# Antibody Fv contacts with an Actinoplanes STAS domain-containing protein

## The starting interface

The starting design was an antibody Fv modelled against a STAS domain-containing protein from Actinoplanes, with its heavy chain on a helical surface and its light chain over the adjoining loop and strand. All structures and binding outcomes described here were predicted by computation, and none came from an experiment.

Target sequence: MDQEHFTISSQPCRLNPDGIRECLILLTGEVDLAARDELRDTLLAVIDRERPDQLVVDLAEVTFLDSEAIGALLDGYLATLITRTVFQLTNANTMIRRVLQILDLQELLCPGS

Starting design: VH: EVQLLESGGGLVQPGGSLRLSCAASGFTSKYDGMSWVRQAPGKGLEWVSAIDFLFGRTYYADSVKGRFTISRDNSKNTLYLQMNSLRAEDTAVYYCAKTNVEYKVLDFWGQGTLVTVSS VL: DIVMTQSPDSLAVSLGERATINCKSSQSLLLSQLGKNYLAWYQQKPGQPPKLLIYWASTRASGVPDRFSGSGSGTDFTLTISSLQAEDVAVYYCQQGYSRTLTFGQGTKVEIK

A model of the two together, with the target as the first chain:
Amino acid sequence: MDQEHFTISSQPCRLNPDGIRECLILLTGEVDLAARDELRDTLLAVIDRERPDQLVVDLAEVTFLDSEAIGALLDGYLATLITRTVFQLTNANTMIRRVLQILDLQELLCPGS
Amino acid sequence: EVQLLESGGGLVQPGGSLRLSCAASGFTSKYDGMSWVRQAPGKGLEWVSAIDFLFGRTYYADSVKGRFTISRDNSKNTLYLQMNSLRAEDTAVYYCAKTNVEYKVLDFWGQGTLVTVSS
Amino acid sequence: DIVMTQSPDSLAVSLGERATINCKSSQSLLLSQLGKNYLAWYQQKPGQPPKLLIYWASTRASGVPDRFSGSGSGTDFTLTISSLQAEDVAVYYCQQGYSRTLTFGQGTKVEIK
Repeated sequence: MDQEHFTISSQPCRLNPDGIRECLILLTGEVDLAARDELRDTLLAVIDRERPDQLVVDLAEVTFLDSEAIGALLDGYLATLITRTVFQLTNANTMIRRVLQILDLQELLCPGS
Repeated sequence: EVQLLESGGGLVQPGGSLRLSCAASGFTSKYDGMSWVRQAPGKGLEWVSAIDFLFGRTYYADSVKGRFTISRDNSKNTLYLQMNSLRAEDTAVYYCAKTNVEYKVLDFWGQGTLVTVSS
Repeated sequence: DIVMTQSPDSLAVSLGERATINCKSSQSLLLSQLGKNYLAWYQQKPGQPPKLLIYWASTRASGVPDRFSGSGSGTDFTLTISSLQAEDVAVYYCQQGYSRTLTFGQGTKVEIK
């Protein structure tokens, strides 16, 4: 049985060996309009509550990402500018990486993803 | 169109208090914020305080920390600066300005209101 | 706080000649992940509030004439007015936005020689 929906999973924030507090959010599945508000709310809550030095959104298990979901990711990015949190997207597949590049959002991709 | 209008400046004795207001309109981003910046007569610009719109967090220059309080009334779209324990060195024109979060700049400024702290 | 030091304090330039203002910060203003220097330039004419000229070290704000240009990276920045006009008589300020507490240079007064 295949899931047609998405998951958004906040991991406990960790203090890296370099002294950097990092929070990780895992996304899976088809992340579209149905996910938009939950994704935005999750990002903003983590940013405000945890005040991390770095927020990473892991896209390894994302199979689809549309303009509404990208809008929510951008809302998160803009909020990190307020808190001076480094915002990164990692592990995007080839199709998602191309979509981000076309939208001039490649700066948010983690090197090697 | 962004419009900013300061008010509440005036003459006050050392140790006194004064509250500045800034009426704001025309903002298009919920991620922006506002700052107070002052300029003593014949001197340069000094950032005083800021507040962000999204989280409501406040920030202060060391020179005013503990004496000044920035706040915002969202229902009236009005920014305030409560200034307590005023000193002669607080004499300045006080500007309110809009913070652009992406560029980290003050892209729109009011006309300023003069605060004079003198015996 | 990040200390911003401008040079010179004042500058007299003939109409049509080049004016050059330097700004040095006590630490780097480059956010290497995004490739952005959080350095801005403002113009303030007598009796008026400051006006934004340049952001991200080298990007002109809307409506700013082409004769204004910004350059530099890290800790050393320059504002250039390629052909000084009468209306360019003002005090110019650099400003860092890298830290939560914004700071300005002390200002450079530009006059007609």

Binder residues carry the prefix H: or L: for the heavy or light chain, and target residues have none. Numbering is sequential along each chain and follows no antibody scheme.

H:Tyr31 lay along the target helix from Asp75 to Ile82 and hydrogen-bonded to Asp75. H:Asp52, H:Leu54, H:Phe55 and H:Val101 gathered around Ile82, while H:Arg57 formed a salt bridge with Asp48. Just beyond the helix, Arg84 met H:Lys104 and the backbone of CDR-L3.

## CDR-H2 and the light-chain loops

The first variant combined H:Phe55Tyr with L:Leu34Glu, and computed binding went down sharply. H:Phe55 had rested against Ile47, Asp48, Ala79, Ile82 and Thr83, and L:Leu34 against Tyr77. The variant could not be placed reliably on the target. Burying a hydroxyl or a charge at these largely nonpolar contacts may have been costly, but the two effects were not separated.

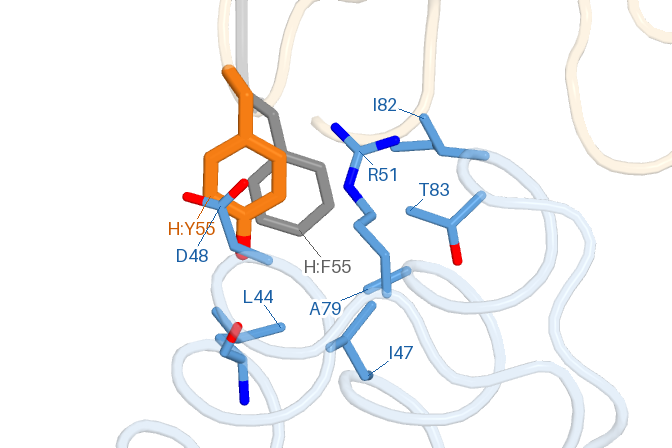
H:Phe55Tyr is laid onto the earlier design's pose near Ile47, Asp48, Ala79 and Ile82, with the old side chain gray, the new one orange and target residues blue. These views use one predicted model apiece and draw its polar contacts as dashes; some don't hold up in repeat predictions, and the text doesn't count them.

L:Gly97Thr with L:Tyr98Phe left predicted affinity about the same, and the starting design was retained. Both positions hydrogen-bonded to Arg84 through their backbone before and after, which probably explains why these side chains were tolerated. A new contact between H:Glu102 and Leu81 brought no evident benefit.

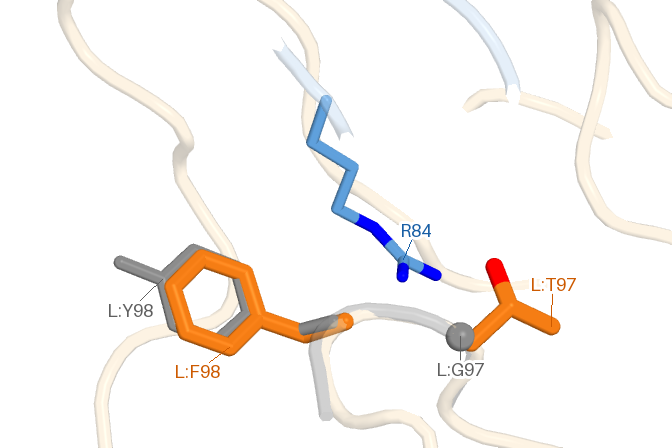
L:Gly97Thr and L:Tyr98Phe are shown beside Arg84, with the old binder laid onto the new pose.

Pairing H:Phe55Met with L:Gln33Leu was strongly disfavored by the calculation. No dependable pose emerged. Methionine replaced the ring spanning Ile47 and Ile82 with a flexible chain, and leucine lacked the amide suited to L:Gln33's hydrogen bond with the Phe87 backbone. Either loss could have been responsible.

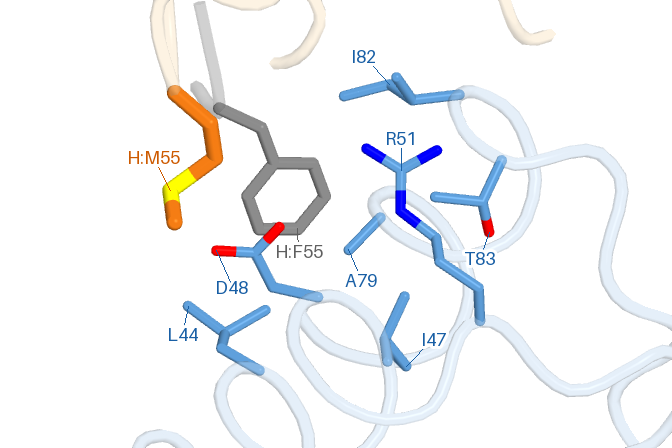
H:Phe55Met is laid onto the earlier design's pose among Ile47, Asp48, Ala79, Ile82 and Thr83.

## The CDR3 loops around Leu81 to Arg84

H:Val105Thr and L:Arg100Phe together were predicted to strengthen binding, and both were carried forward. L:Arg100 had hydrogen-bonded to the Thr83 backbone but sat near the like charge of Arg51, whereas phenylalanine lay against Thr83 and Arg84. Neither residue at H:105 made a lasting target contact. Elsewhere, H:Glu102 reached Leu81, and L:Gln33 formed a main-chain hydrogen bond with Gly112. The new packing or an indirect effect on CDR-H3 may have helped, but neither change could be credited alone.

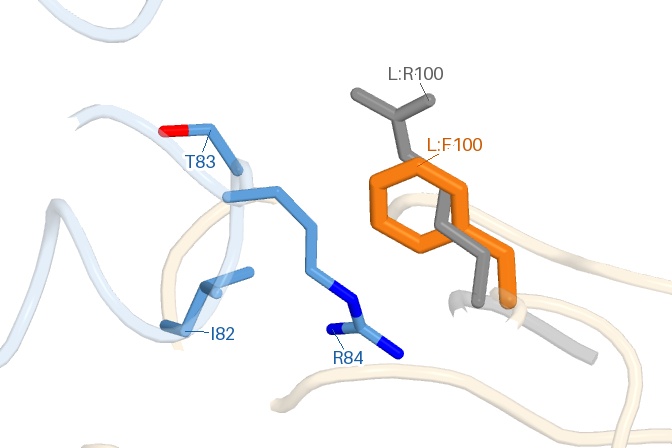
L:Arg100Phe is shown with Ile82, Thr83 and Arg84.

On this new background, H:Lys104Trp lowered predicted affinity and was not kept. Despite their like charges, the lysine had lain against Arg84, and it had also hydrogen-bonded to the Leu81 backbone. Tryptophan only grazed Ile82 and Arg84, and the contacts of H:Val101 with Leu81 and L:Gln33 with Gly112 disappeared. The bulky ring apparently did not settle into the loop as it then stood.

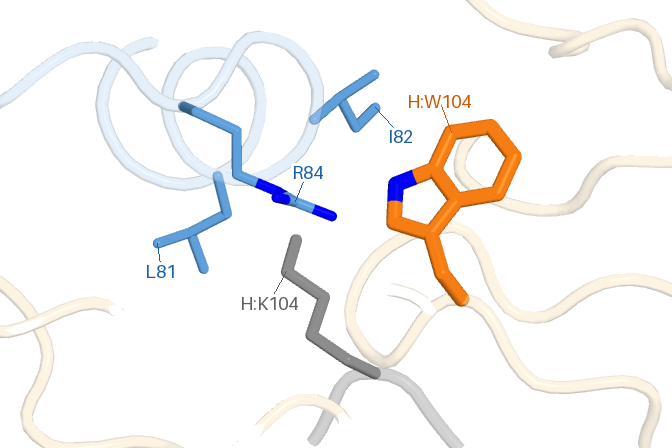
H:Lys104Trp is shown with Leu81, Ile82 and Arg84.

With L:Ser99Trp and L:Phe100Leu, computed binding fell far below that of the best design so far. L:Ser99 had made a backbone hydrogen bond to Arg84, next to the L:Phe100 contacts with Thr83 and Arg84. The variant had no trustworthy pose, so crowding by tryptophan and loss of the phenyl ring both remained possible causes.

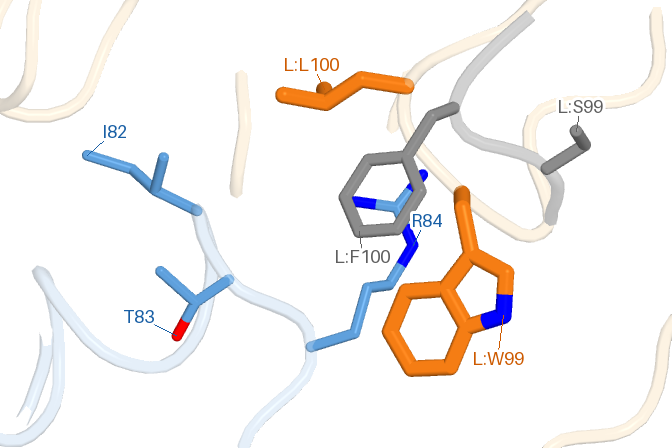
L:Ser99Trp and L:Phe100Leu are laid onto the earlier design's pose beside Ile82, Thr83 and Arg84.

The single change H:Val101Tyr was predicted to boost binding and joined the best design so far. Tyrosine touched Leu81 and Ile82 just as valine had, while H:Phe55 lost its contact with Ile82. The contacts alone therefore did not explain the gain, although a broad ring may cover these aliphatic side chains better than valine does.

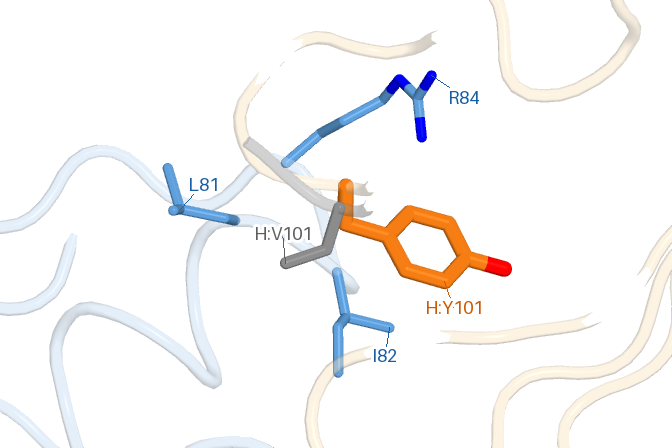
H:Val101Tyr is shown beside Leu81, Ile82 and Arg84.

## The helix face from Asp75 to Ile82

H:Tyr31Arg combined with H:Leu54Phe was predicted to weaken binding greatly. H:Tyr31 had hydrogen-bonded to Asp75 and leaned on Asp75 and Leu78, while H:Leu54 had fitted against Ala79 and Ile82. Although arginine could in principle pair with Asp75, no reliable pose was found. The missing tyrosine ring, the extra bulk at H:54 or both may have spoiled the fit.

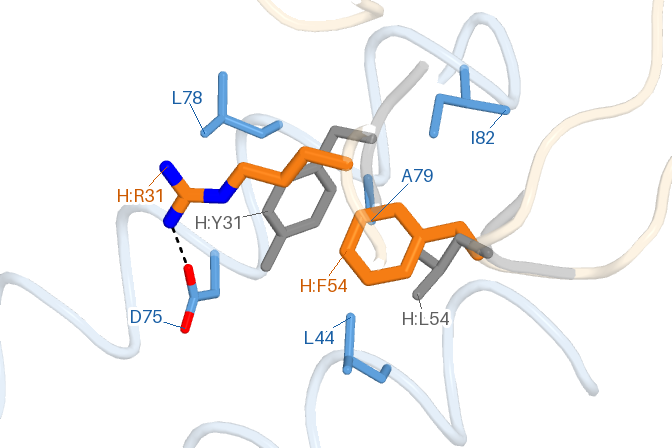
H:Tyr31Arg and H:Leu54Phe are shown with Leu44, Asp75, Leu78, Ala79 and Ile82.

The variant carrying H:Tyr31Met and L:Phe100Val had lower predicted affinity. Methionine touched Leu78 and Ile82 but gave up the hydrogen bond to Asp75. Valine only brushed Ile82 and Arg84, where phenylalanine had rested on Thr83 and Arg84. Contacts also changed elsewhere: H:Phe55 gained Leu44 and CDR-L1 traded Val86 for Tyr77 and Phe87, while H:Tyr101 and H:Glu102 both left Leu81. The cost could not be assigned to one change.

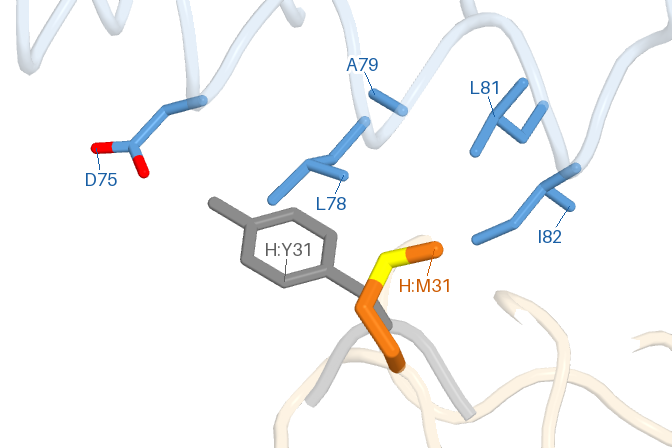
H:Tyr31Met is shown with Asp75, Leu78, Ala79, Leu81 and Ile82.

Introducing H:Leu54Val and L:Gly97Trp sent computed binding steeply down. The shorter valine kept Ile82 but no longer reached Ala79. Tryptophan lost the glycine's backbone hydrogen bond to Arg84 and found no stable contact of its own, and H:Tyr101 slipped off Leu81. Because threonine had preserved that bond earlier, any difficulty at L:97 more likely reflected tryptophan's size than a strict need for glycine.

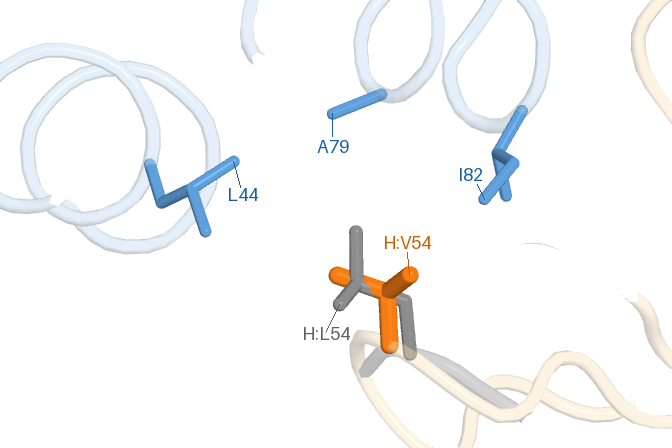
H:Leu54Val is shown with Leu44, Ala79 and Ile82.

## CDR-H3 at the end of the helix

H:Tyr101Met was predicted to diminish binding. Methionine held Ile82 but not Leu81, and the binder shifted on the target. The shift created contacts, including H:Leu54 with Leu44 and a hydrogen bond from H:Lys104 to the Ile82 backbone, but removed the packing of H:Tyr31 against Asp75, H:Asp52 against Ile82 and H:Phe55 against Ile47. A flexible hydrophobic chain thus seemed a poor substitute for the ring.

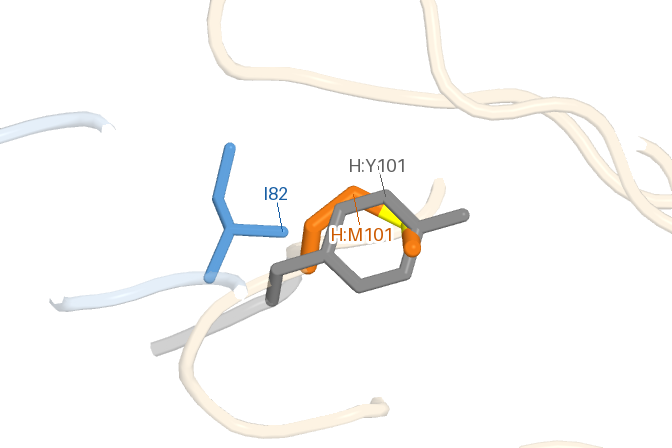
H:Tyr101Met is shown beside Ile82, with the old binder laid onto the new pose.

H:Tyr101Phe together with the reversion L:Phe100Arg left computed binding essentially unchanged, and neither was adopted. H:Phe101 kept Ile82 but not Leu81, and L:Arg100 made no persistent contact in place of those with Thr83 and Arg84. Unless the changes offset each other, this suggested that the ring at H:101 mattered more than its hydroxyl and that phenylalanine at L:100 was not essential.

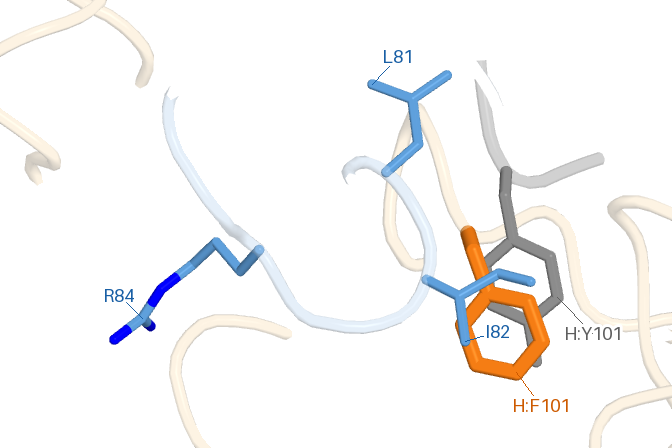
H:Tyr101Phe is shown with Leu81, Ile82 and Arg84.

H:Lys104Trp, now made in the presence of H:Tyr101, was favored by the calculation and carried forward. This time tryptophan retained both the hydrogen bond to the Leu81 backbone and the contact with Arg84, whose positive charge suits an indole ring. L:Leu31 also reached Arg84, H:Phe55 regained Ile82, and H:Tyr31 exchanged packing against Asp75 for Ala79. The two backgrounds in which this change was made differed only at H:101, so the tyrosine there probably helped seat the tryptophan.

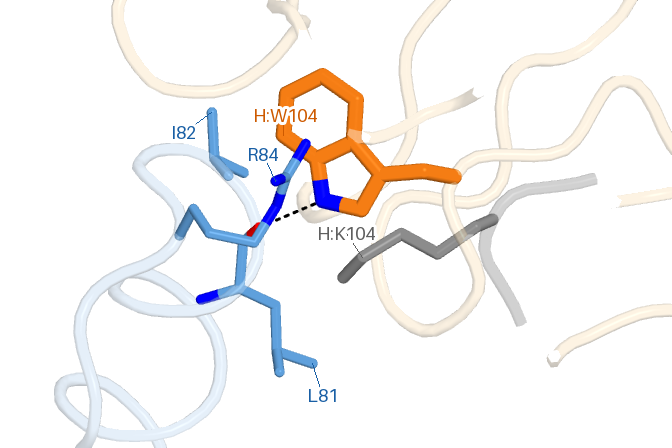
H:Lys104Trp is shown beside Leu81, Ile82 and Arg84.

## The CDR-H2 and CDR-L1 flanks

Predicted affinity was much lower with H:Asp52Gly and H:Tyr59Phe. H:Asp52 had sat against Ile82, whereas H:Tyr59 had only skimmed Arg51. The calculation gave no convincing placement for the variant. Glycine may have removed support for Ile82 or loosened CDR-H2, though a role for the lost tyrosine hydroxyl could not be excluded.

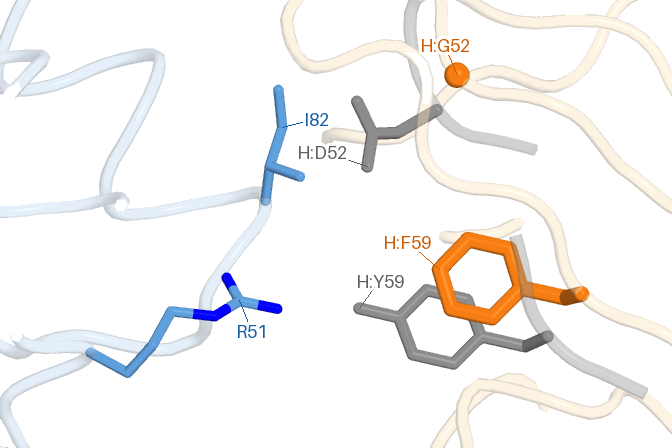
H:Asp52Gly and H:Tyr59Phe are shown with Arg51 and Ile82.

H:Arg57Gly made little difference to computed binding, and the arginine stayed. Glycine gave up the salt bridge and hydrogen bond to Asp48 as well as the contact with Arg51. It also removed a positive charge from beside Arg51, so attraction and repulsion at this position may have roughly cancelled.

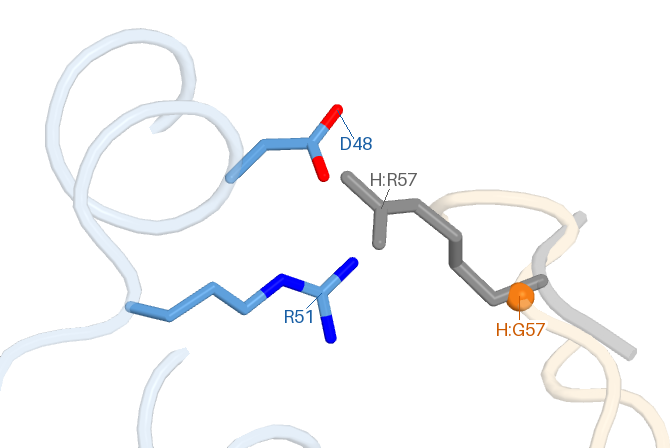
H:Arg57Gly is shown with Asp48 and Arg51.

L:Gln33Phe was predicted to weaken binding severely. In the best design so far, the glutamine lay against Ile20 and Val86. Phenylalanine kept only Val86, and the neighboring L:Leu34 lost Pro111. The rigid ring probably fitted this site poorly and disturbed CDR-L1, despite its hydrophobic neighbors.

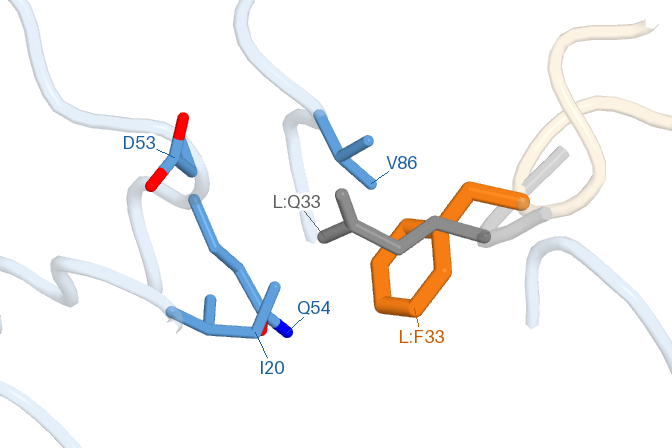
L:Gln33Phe is shown with Ile20, Asp53, Gln54 and Val86.

## The whole interface

The best design overall carried H:Val101Tyr, H:Lys104Trp, H:Val105Thr and L:Arg100Phe. Its predicted affinity was far higher than that of the starting design, and its interface was modelled with confidence.

Final design: VH: EVQLLESGGGLVQPGGSLRLSCAASGFTSKYDGMSWVRQAPGKGLEWVSAIDFLFGRTYYADSVKGRFTISRDNSKNTLYLQMNSLRAEDTAVYYCAKTNYEYWTLDFWGQGTLVTVSS VL: DIVMTQSPDSLAVSLGERATINCKSSQSLLLSQLGKNYLAWYQQKPGQPPKLLIYWASTRASGVPDRFSGSGSGTDFTLTISSLQAEDVAVYYCQQGYSFTLTFGQGTKVEIK

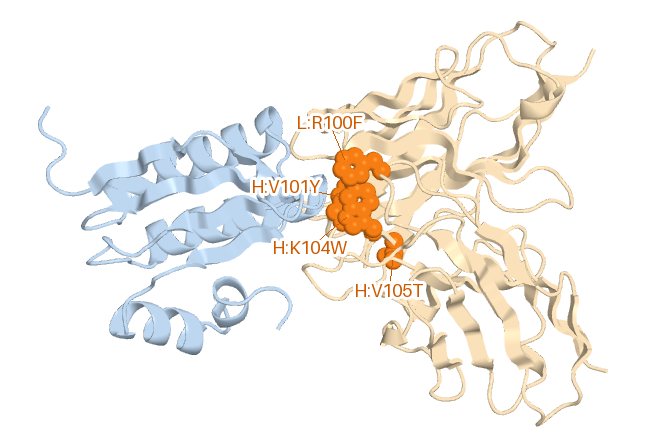
The final complex is shown with the target pale blue, the binder pale orange and the side chains that differ from the start as orange spheres.

The predictions favored a binder that surrounded the hydrophobic helix surface at Ala79, Leu81 and Ile82 while holding the adjacent Arg84. The clearest preferences were for an aromatic ring at H:101 over Ile82 and, once tyrosine was there, tryptophan at H:104 against Arg84. L:Leu31, L:Tyr38 and the backbone of L:Gly97 and L:Tyr98 completed the setting for Arg84. L:Phe100 and H:Thr105 were favored as a pair, while the H:Arg57 salt bridge appeared dispensable.

The calculation also favored keeping H:Tyr31 for its hydrogen bond to Asp75 and its cover of Leu78, and H:Asp52, H:Leu54 and H:Phe55 for their fit around Ile82, although that evidence came from paired changes. It disfavored methionine at H:101, phenylalanine in place of glutamine at L:33, tryptophan at H:104 alongside H:Val101, and the variants that put tryptophan at L:97 or L:99, where the loop backbone approached Arg84.